Target, the toxin HicA from Candidatus Nomurabacteria: MPKVPNYKQLHSVLTSLGFKIIRQKGSHVQYFNGSICITIPKHSNREVSIGVFLEVLKKLNINKDQFWKI

Starting binder, a nanobody: QVQLQESGGGLVQAGGSLRLSCAASAATYRFYNAGWYRQAPGKERAAAAAADFFGSTTAADSVKGRFTISRDNAKNTVYLQMNSLKPEDTAVYYCAATGFGNRGLRYWGQGTQVTVSS

A model of the two together, with the target as the first chain:
Amino acid sequence: MPKVPNYKQLHSVLTSLGFKIIRQKGSHVQYFNGSICITIPKHSNREVSIGVFLEVLKKLNINKDQFWKI
Amino acid sequence: QVQLQESGGGLVQAGGSLRLSCAASAATYRFYNAGWYRQAPGKERAAAAAADFFGSTTAADSVKGRFTISRDNAKNTVYLQMNSLKPEDTAVYYCAATGFGNRGLRYWGQGTQVTVSS
Repeated sequence: MPKVPNYKQLHSVLTSLGFKIIRQKGSHVQYFNGSICITIPKHSNREVSIGVFLEVLKKLNINKDQFWKI
Repeated sequence: QVQLQESGGGLVQAGGSLRLSCAASAATYRFYNAGWYRQAPGKERAAAAAADFFGSTTAADSVKGRFTISRDNAKNTVYLQMNSLKPEDTAVYYCAATGFGNRGLRYWGQGTQVTVSS
């Protein structure tokens, strides 16, 4: 039952936490909240890889259950 | 650069109440954890109360039941409602916060004086 977000869900969470897009290079979008940068691939209609999701959780320093409550 | 600004301090009689507010100057910065420390004259700065983004709160034993911390995530603002104030609550109260990500990096406000007279 590991639930993995798609790009739109990641974008929604990051923007609700105050991240802004500061750079887009190719398919990669870079987000910044004043302290840390998070870069994620933008691929329409697809879940990001579990590796990307885990890296986002690590950078936000939250667990998956907290992510889905944002 | 994130700056925190406290407000709401002042002089109050014992048994009275004050409400402290803390807001971040950078509108894009969101607190993961935010709260209040206090430093009485001649003493070390000590934690008073804190709340995380998800509603979990902590408070020092000396203020439990009297101080209530709350957050308005939409306004990026943290409040400390201080009731039943005692002279020993007299201190400079500092807002402190960490953002999502680097929780080792803590931001501090300038402090607001709370003075409780008997």

The site on HicA combines helical residues such as Leu17, Lys59, Leu60 and Gln66, the strand residue Lys20, and loop residues including Asn33 to Ile36, Asn61, Ile62 and Ile70. Numbering runs sequentially along each chain rather than by an antibody scheme. Every complex here is modelled, so structures and binding outcomes are predictions, not measurements. Each mutant is made from the current lead, initially the starting binder.

Problem: Would F54M with G101Y make the binder better?

Solution: Probably not; it looks far worse. In the current lead, CDR2's Phe54 rests on target Gln66 and Ile70, and CDR3's Gly101 shares a backbone hydrogen bond with target Leu60. The mutant cannot be placed reliably, and neither edit can be singled out.

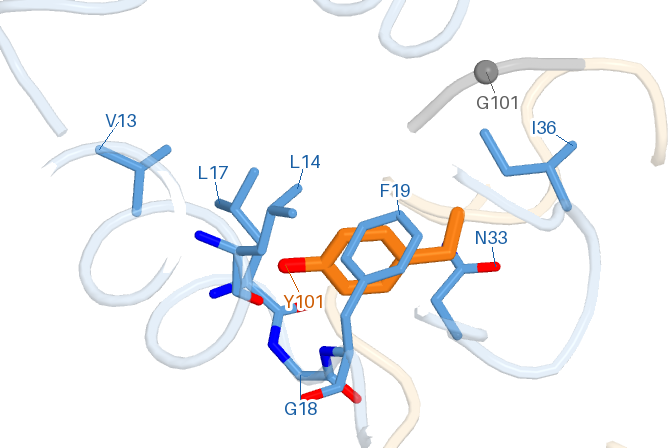
G101Y overlaid on the earlier pose near target Leu17, Phe19, Asn33 and Ile36, with the old residue gray, the new orange and the target blue. Dashes in these pictures mark polar contacts in a single prediction; only those that persist from model to model count as bonds in the text.

Problem: I need a binder at least as good as the current lead. Does G101D clear that bar?

Solution: No, it is predicted to fall short. Aspartate adds bulk and charge where the binder's backbone meets target Leu60, which may be awkward in this arrangement, but there is no dependable pose to check.

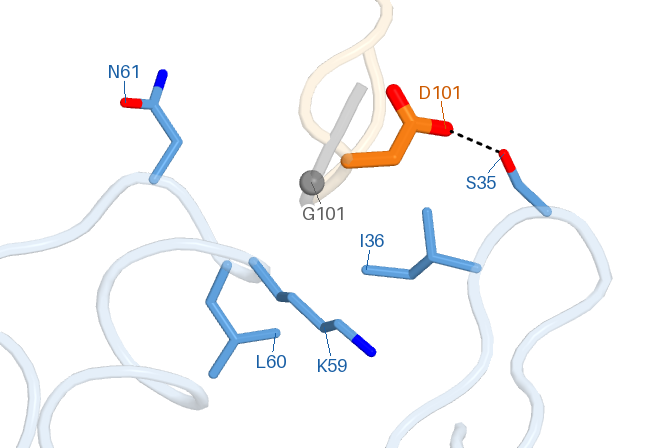
G101D beside target Ser35, Ile36 and Leu60.

Problem: Would Y29V be a step backward?

Solution: No, the prediction is more like standing still. CDR1's tyrosine lies against target Asn33, whereas the smaller valine meets Gly18. The binder shifts, gaining contacts with target Asn33 and Ser35 while losing others with Leu17 and Asn61, apparently an even trade. The edit is not kept.

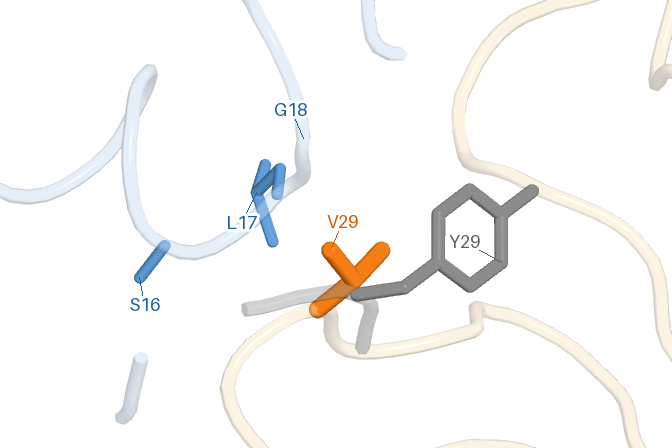
Y29V near target Ser16, Leu17 and Gly18, with the old binder overlaid on the new pose.

Problem: Following F54M and R103V, how does the binder compare with the current lead?

Solution: It is predicted to bind far worse. The binder gives up the Phe54 ring and CDR3's Arg103, which leans on target Asn61 and hydrogen-bonds to its backbone. No trustworthy pose emerges, and the two effects cannot be separated.

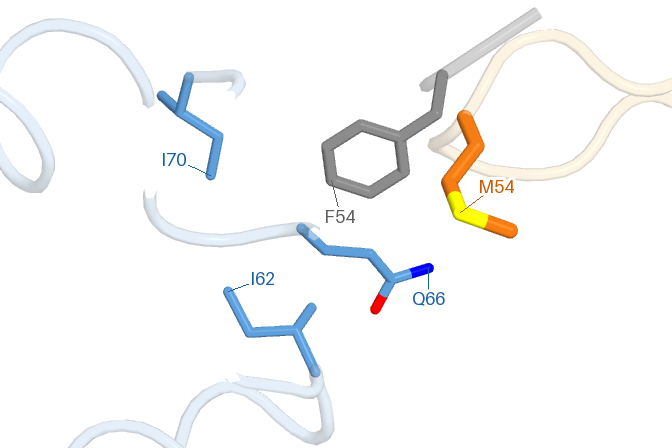
F54M overlaid on the earlier pose, by target Ile62, Gln66 and Ile70.

Problem: Would F100N make the binder better?

Solution: Probably not; it looks much worse. CDR3's Phe100 sits against target Leu17 and Ile62. The mutant's placement is uncertain, but a small polar amide presumably covers these hydrophobic side chains poorly.

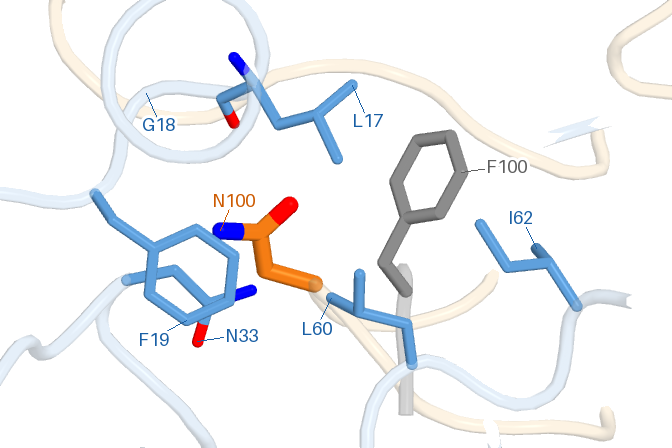
F100N overlaid on the earlier pose, among target Leu17, Phe19, Leu60 and Ile62.

Problem: Is R103T at least as good as the current lead?

Solution: Yes, it is predicted to match it, though it is not adopted. Threonine loses the arginine's hold on target Asn61 and finds no lasting partner, while binder Phe100 gains a backbone hydrogen bond to target Asn33. The arginine's contacts seem dispensable.

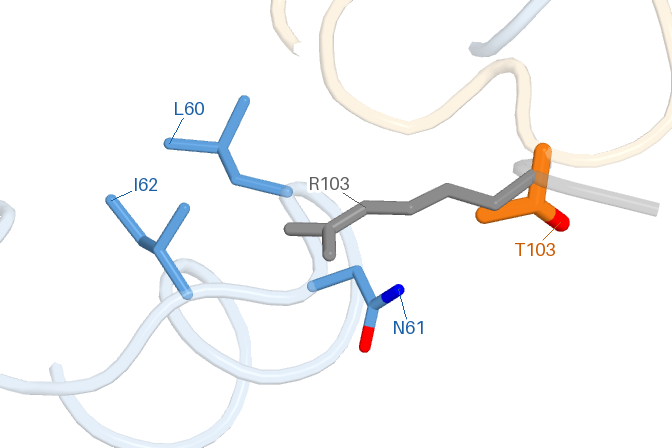
R103T beside target Leu60, Asn61 and Ile62.

Problem: Would Y29F be a step backward?

Solution: Yes, predicted binding worsens sharply, leaving no reliable pose. The ring that touches target Asn33 loses only its hydroxyl. Valine also lacks that group and is tolerated, so the contacts do not explain this result.

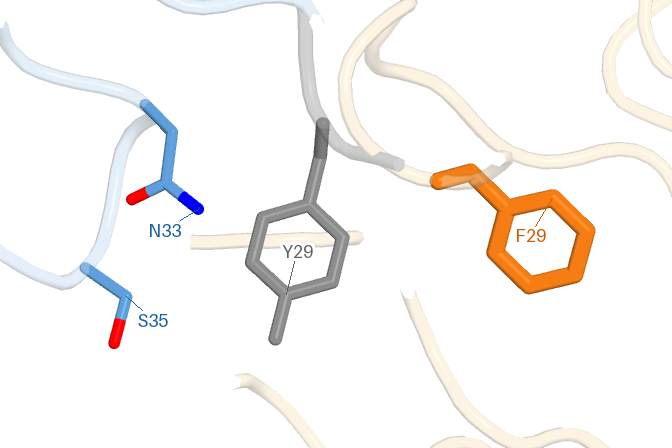
Y29F overlaid on the earlier pose, near target Asn33 and Ser35.

Problem: Following N102W, how does the binder compare with the current lead?

Solution: It is expected to bind worse. CDR3's Asn102 only grazes target Ser35 and Ile36, whereas tryptophan spreads over Asn33, Gly34 and Ser35. Hydrogen bonds to target Asn33 appear, but those to Leu60 and Asn61 vanish, as does binder Phe53's contact with target Leu17. The bulk seems to cost more than it adds.

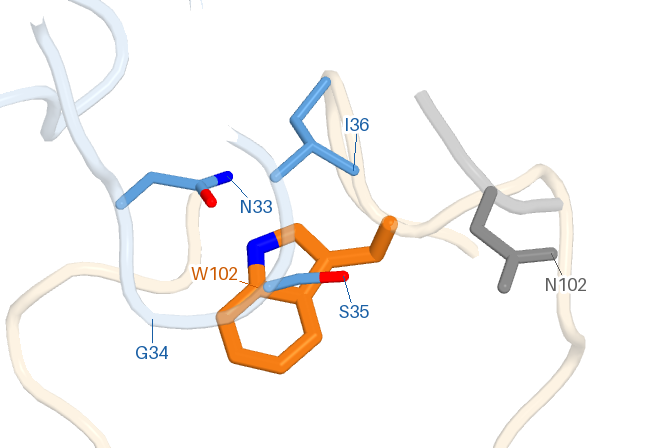
N102W alongside target Asn33 to Ile36.

Problem: Would F100L with N102T make the binder better?

Solution: Probably not; it looks far worse, with no convincing pose. Leucine remains hydrophobic but may cover target Leu17 and Ile62 less fully than phenylalanine. The branched threonine at binder position 102 could also be responsible.

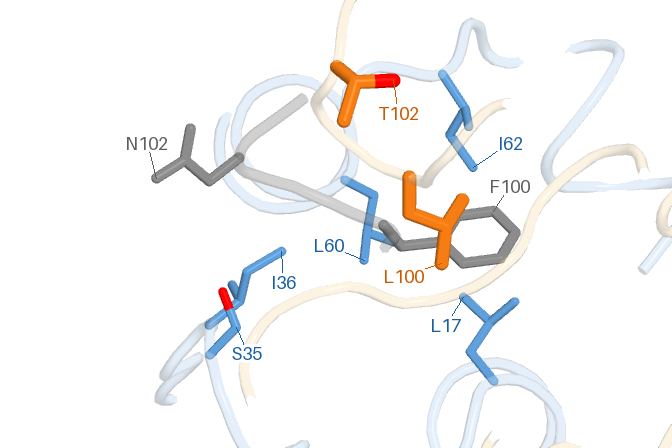
F100L and N102T with target Leu17, Ser35, Ile36 and Ile62.

Problem: I need to at least match the current lead. Does F100R manage that?

Solution: No, it is predicted to fall far short, and its placement is unresolved. Arginine puts a charge where the ring meets target Leu17 and Ile62. As with asparagine, the likely difficulty is polarity against a nonpolar patch.

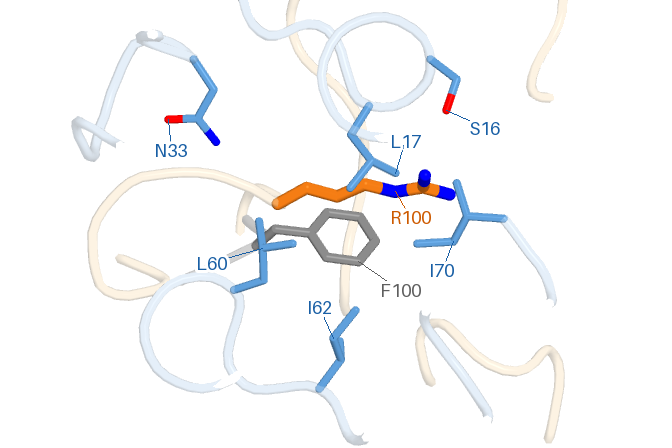
F100R overlaid on the earlier pose, near target Leu17, Leu60 and Ile62.

Problem: Would Y29V with Y32R be a step backward?

Solution: No, it is a predicted step forward, and this mutant becomes the current lead. Binder Val29 again meets target Gly18 instead of Asn33. CDR1's Tyr32 merely brushes target Ile62 and Gln66, but the long, flexible arginine donates a hydrogen bond to the backbone of target Asn61. The pose shifts, adding hydrogen bonds to target Ser16, Asn33 and Ser35, while some packing on Leu17 goes and binder Arg103 releases its bond to target Asn61. Since Y29V alone is neutral, Y32R probably supplies the gain, though it may need the valine.

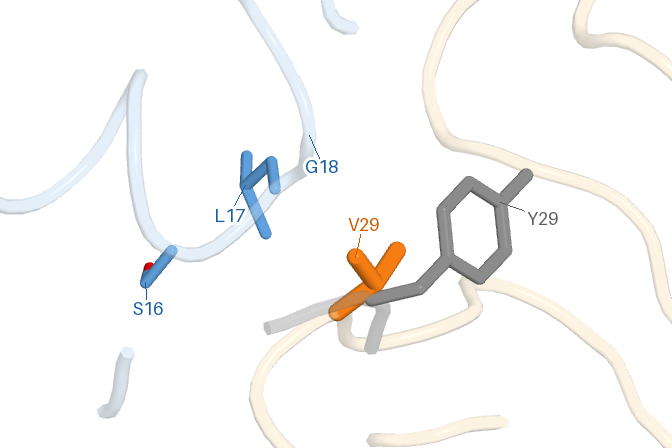
Y29V by target Ser16, Leu17 and Gly18, with the old binder overlaid on the new pose.

Problem: Following G101E, how does the binder compare with the current lead?

Solution: Its predicted binding is worse. Glutamate hydrogen-bonds to target Asn33 and touches Ile36, but the glycine's bond to target Leu60 disappears. So do backbone bonds from binder Phe100 and Arg103, suggesting that the side chain unsettles CDR3.

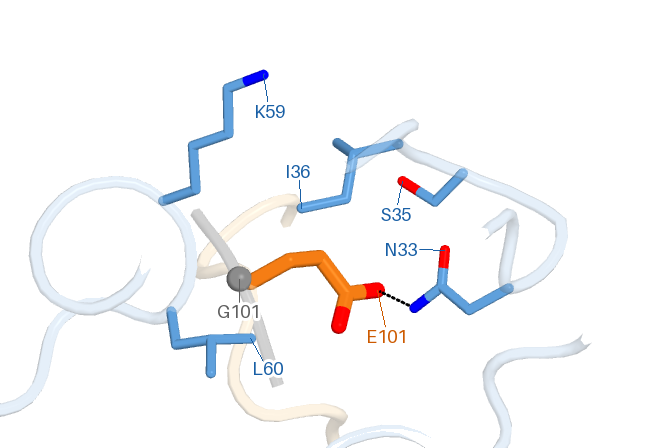
G101E among target Asn33, Ile36 and Leu60.

Problem: Would F54M with L105K make the binder better?

Solution: Probably not; it looks worse. Binder Phe54 now spans target Ile62, Gln66, Lys69 and Ile70, of which methionine keeps only Lys69 as the pose shifts. In CDR3, lysine loses the leucine's contact with target Gly34. Either loss could matter.

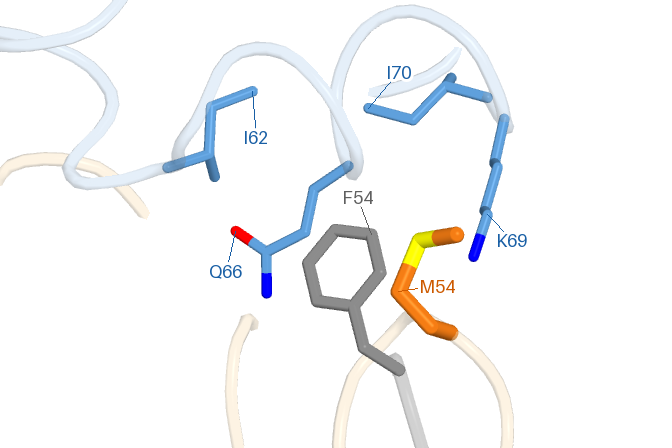
F54M facing target Ile62, Gln66, Lys69 and Ile70.

Problem: Does G101L clear the bar set by the current lead?

Solution: No, it is predicted to miss by a wide margin. A branched side chain may crowd the backbone's approach to target Leu60, although the modelled pose is too uncertain to confirm this.

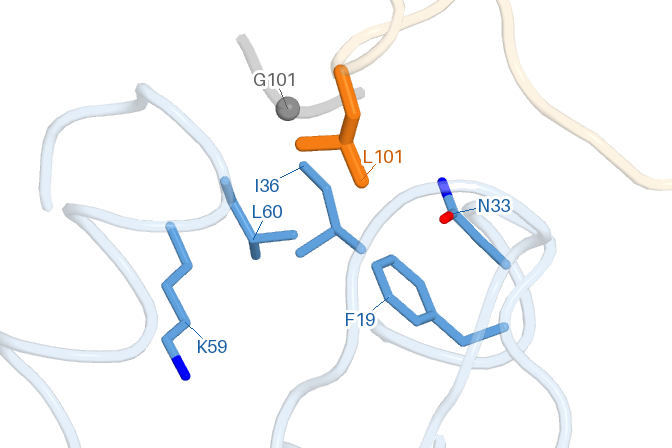
G101L near target Phe19, Ile36 and Leu60.

Problem: Would F54M alone be a step backward?

Solution: Yes, predicted binding worsens greatly. Methionine again retains only target Lys69, and the shifted binder loses hydrogen bonds to target Ser16 and Ser35. With the edit isolated, it appears that a flexible chain cannot replace the broad, rigid ring across target Ile62 and Ile70.

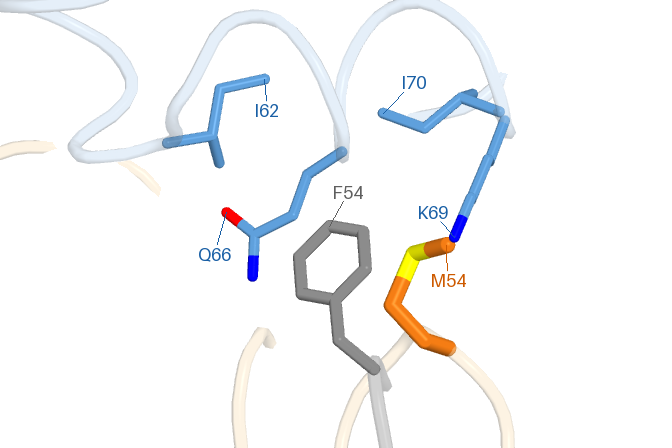
F54M with target Ile62, Gln66, Lys69 and Ile70.

Problem: Following F53Y, how does the binder compare with the current lead?

Solution: It is predicted to bind better, and the edit is kept. This CDR2 ring moves from target Ile70 to Leu17. Binder Arg30 also settles against target Leu17, moving its backbone hydrogen bond there from Ser16. Closer engagement of Leu17 may outweigh lost contacts with target Gly18 and Ser35; the new hydroxyl has no evident partner.

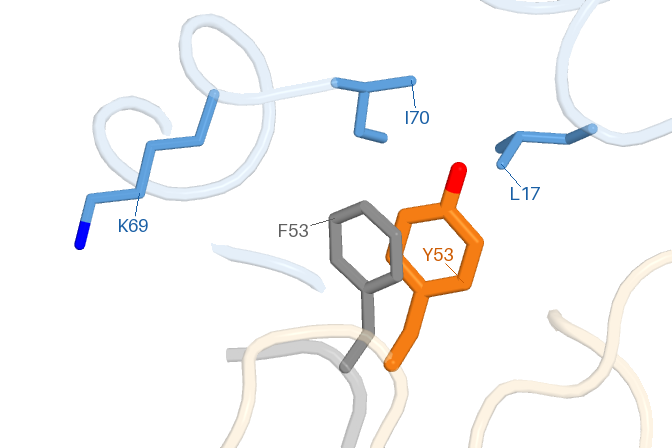
F53Y with target Leu17, Lys69 and Ile70.

Problem: Would G99P make the binder better?

Solution: Probably, yes, and it joins the current lead. CDR3's Gly99 has no consistent partner, whereas proline rests on target Ser35. Binder Arg32 and Phe100 gain packing on target Ile62 and Leu60 respectively, and binder Gly101 forms a backbone hydrogen bond to target Ser35. Proline's rigidity may hold the loop in a suitable shape.

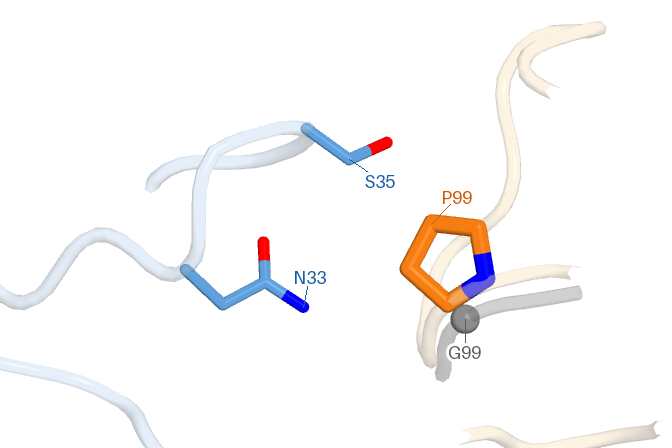
G99P beside target Asn33 and Ser35.

Problem: I need a binder no worse than the current lead. Does T28E qualify?

Solution: Yes, it is predicted to match it, but it is not carried forward. CDR1's Thr28 skims target Leu17, Gly18 and Lys20, while glutamate forms a salt bridge with that lysine. The attraction may only repay the cost of drawing both charges away from water.

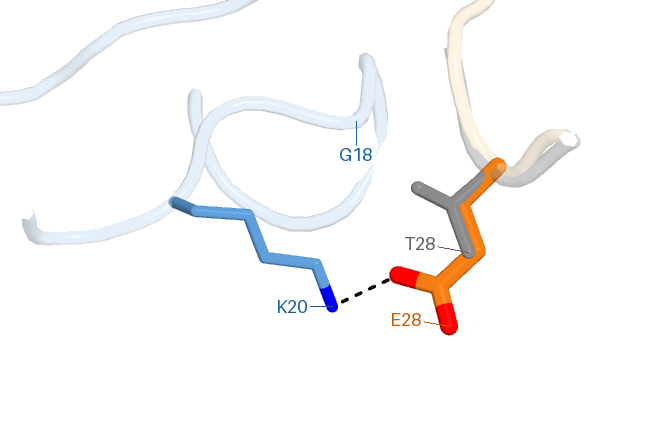
T28E near target Gly18 and Lys20.

Problem: Would G101D be a step backward for the current lead?

Solution: No, it is a predicted step forward and is kept. Where glycine offers a backbone hydrogen bond to target Ser35, aspartate bonds to that serine and nestles against it and Ile36. Binder Asn102 gains packing and a backbone bond with target Lys59, though binder Arg32 loses its hydrogen bond and Pro99 its contact. The same edit hurts the starting binder, so the intervening edits probably create a setting that suits it.

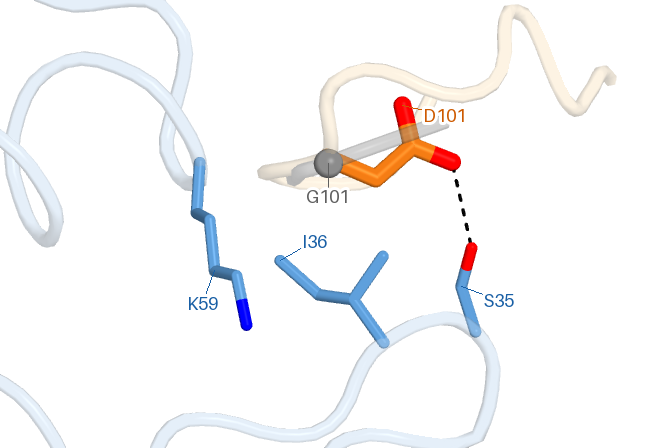
G101D with target Ser35, Ile36 and Lys59.

The best design carries Y29V, Y32R, F53Y, G99P and G101D, and is predicted to bind far better than the start.

Final sequence: QVQLQESGGGLVQAGGSLRLSCAASAATVRFRNAGWYRQAPGKERAAAAAADYFGSTTAADSVKGRFTISRDNAKNTVYLQMNSLKPEDTAVYYCAATPFDNRGLRYWGQGTQVTVSS

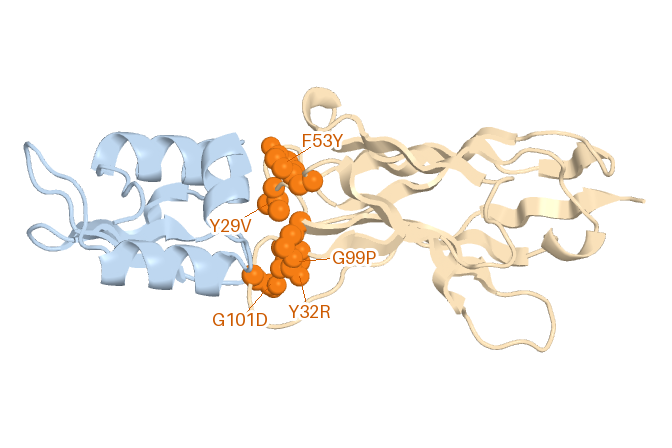
The final complex, with the target pale blue, the binder pale orange and the changed side chains as orange spheres.

For HicA, the predictions favor an aromatic core on the binder: Phe100 against target Leu17 and Ile62, Phe54 across target Ile62, Gln66 and Ile70, and Tyr53 joining Arg30 on target Leu17. Around it they favor arginine at binder position 32, near target Asn61, paired with valine at 29. In CDR3 they favor proline at 99 and, once the other edits are present, a short aspartate at 101 facing target Ser35 and Ile36.

They disfavor methionine at binder position 54, polar or charged residues at 100, larger side chains at 101, tryptophan at 102 and phenylalanine at 29. A salt bridge from binder position 28 brings no clear predicted benefit.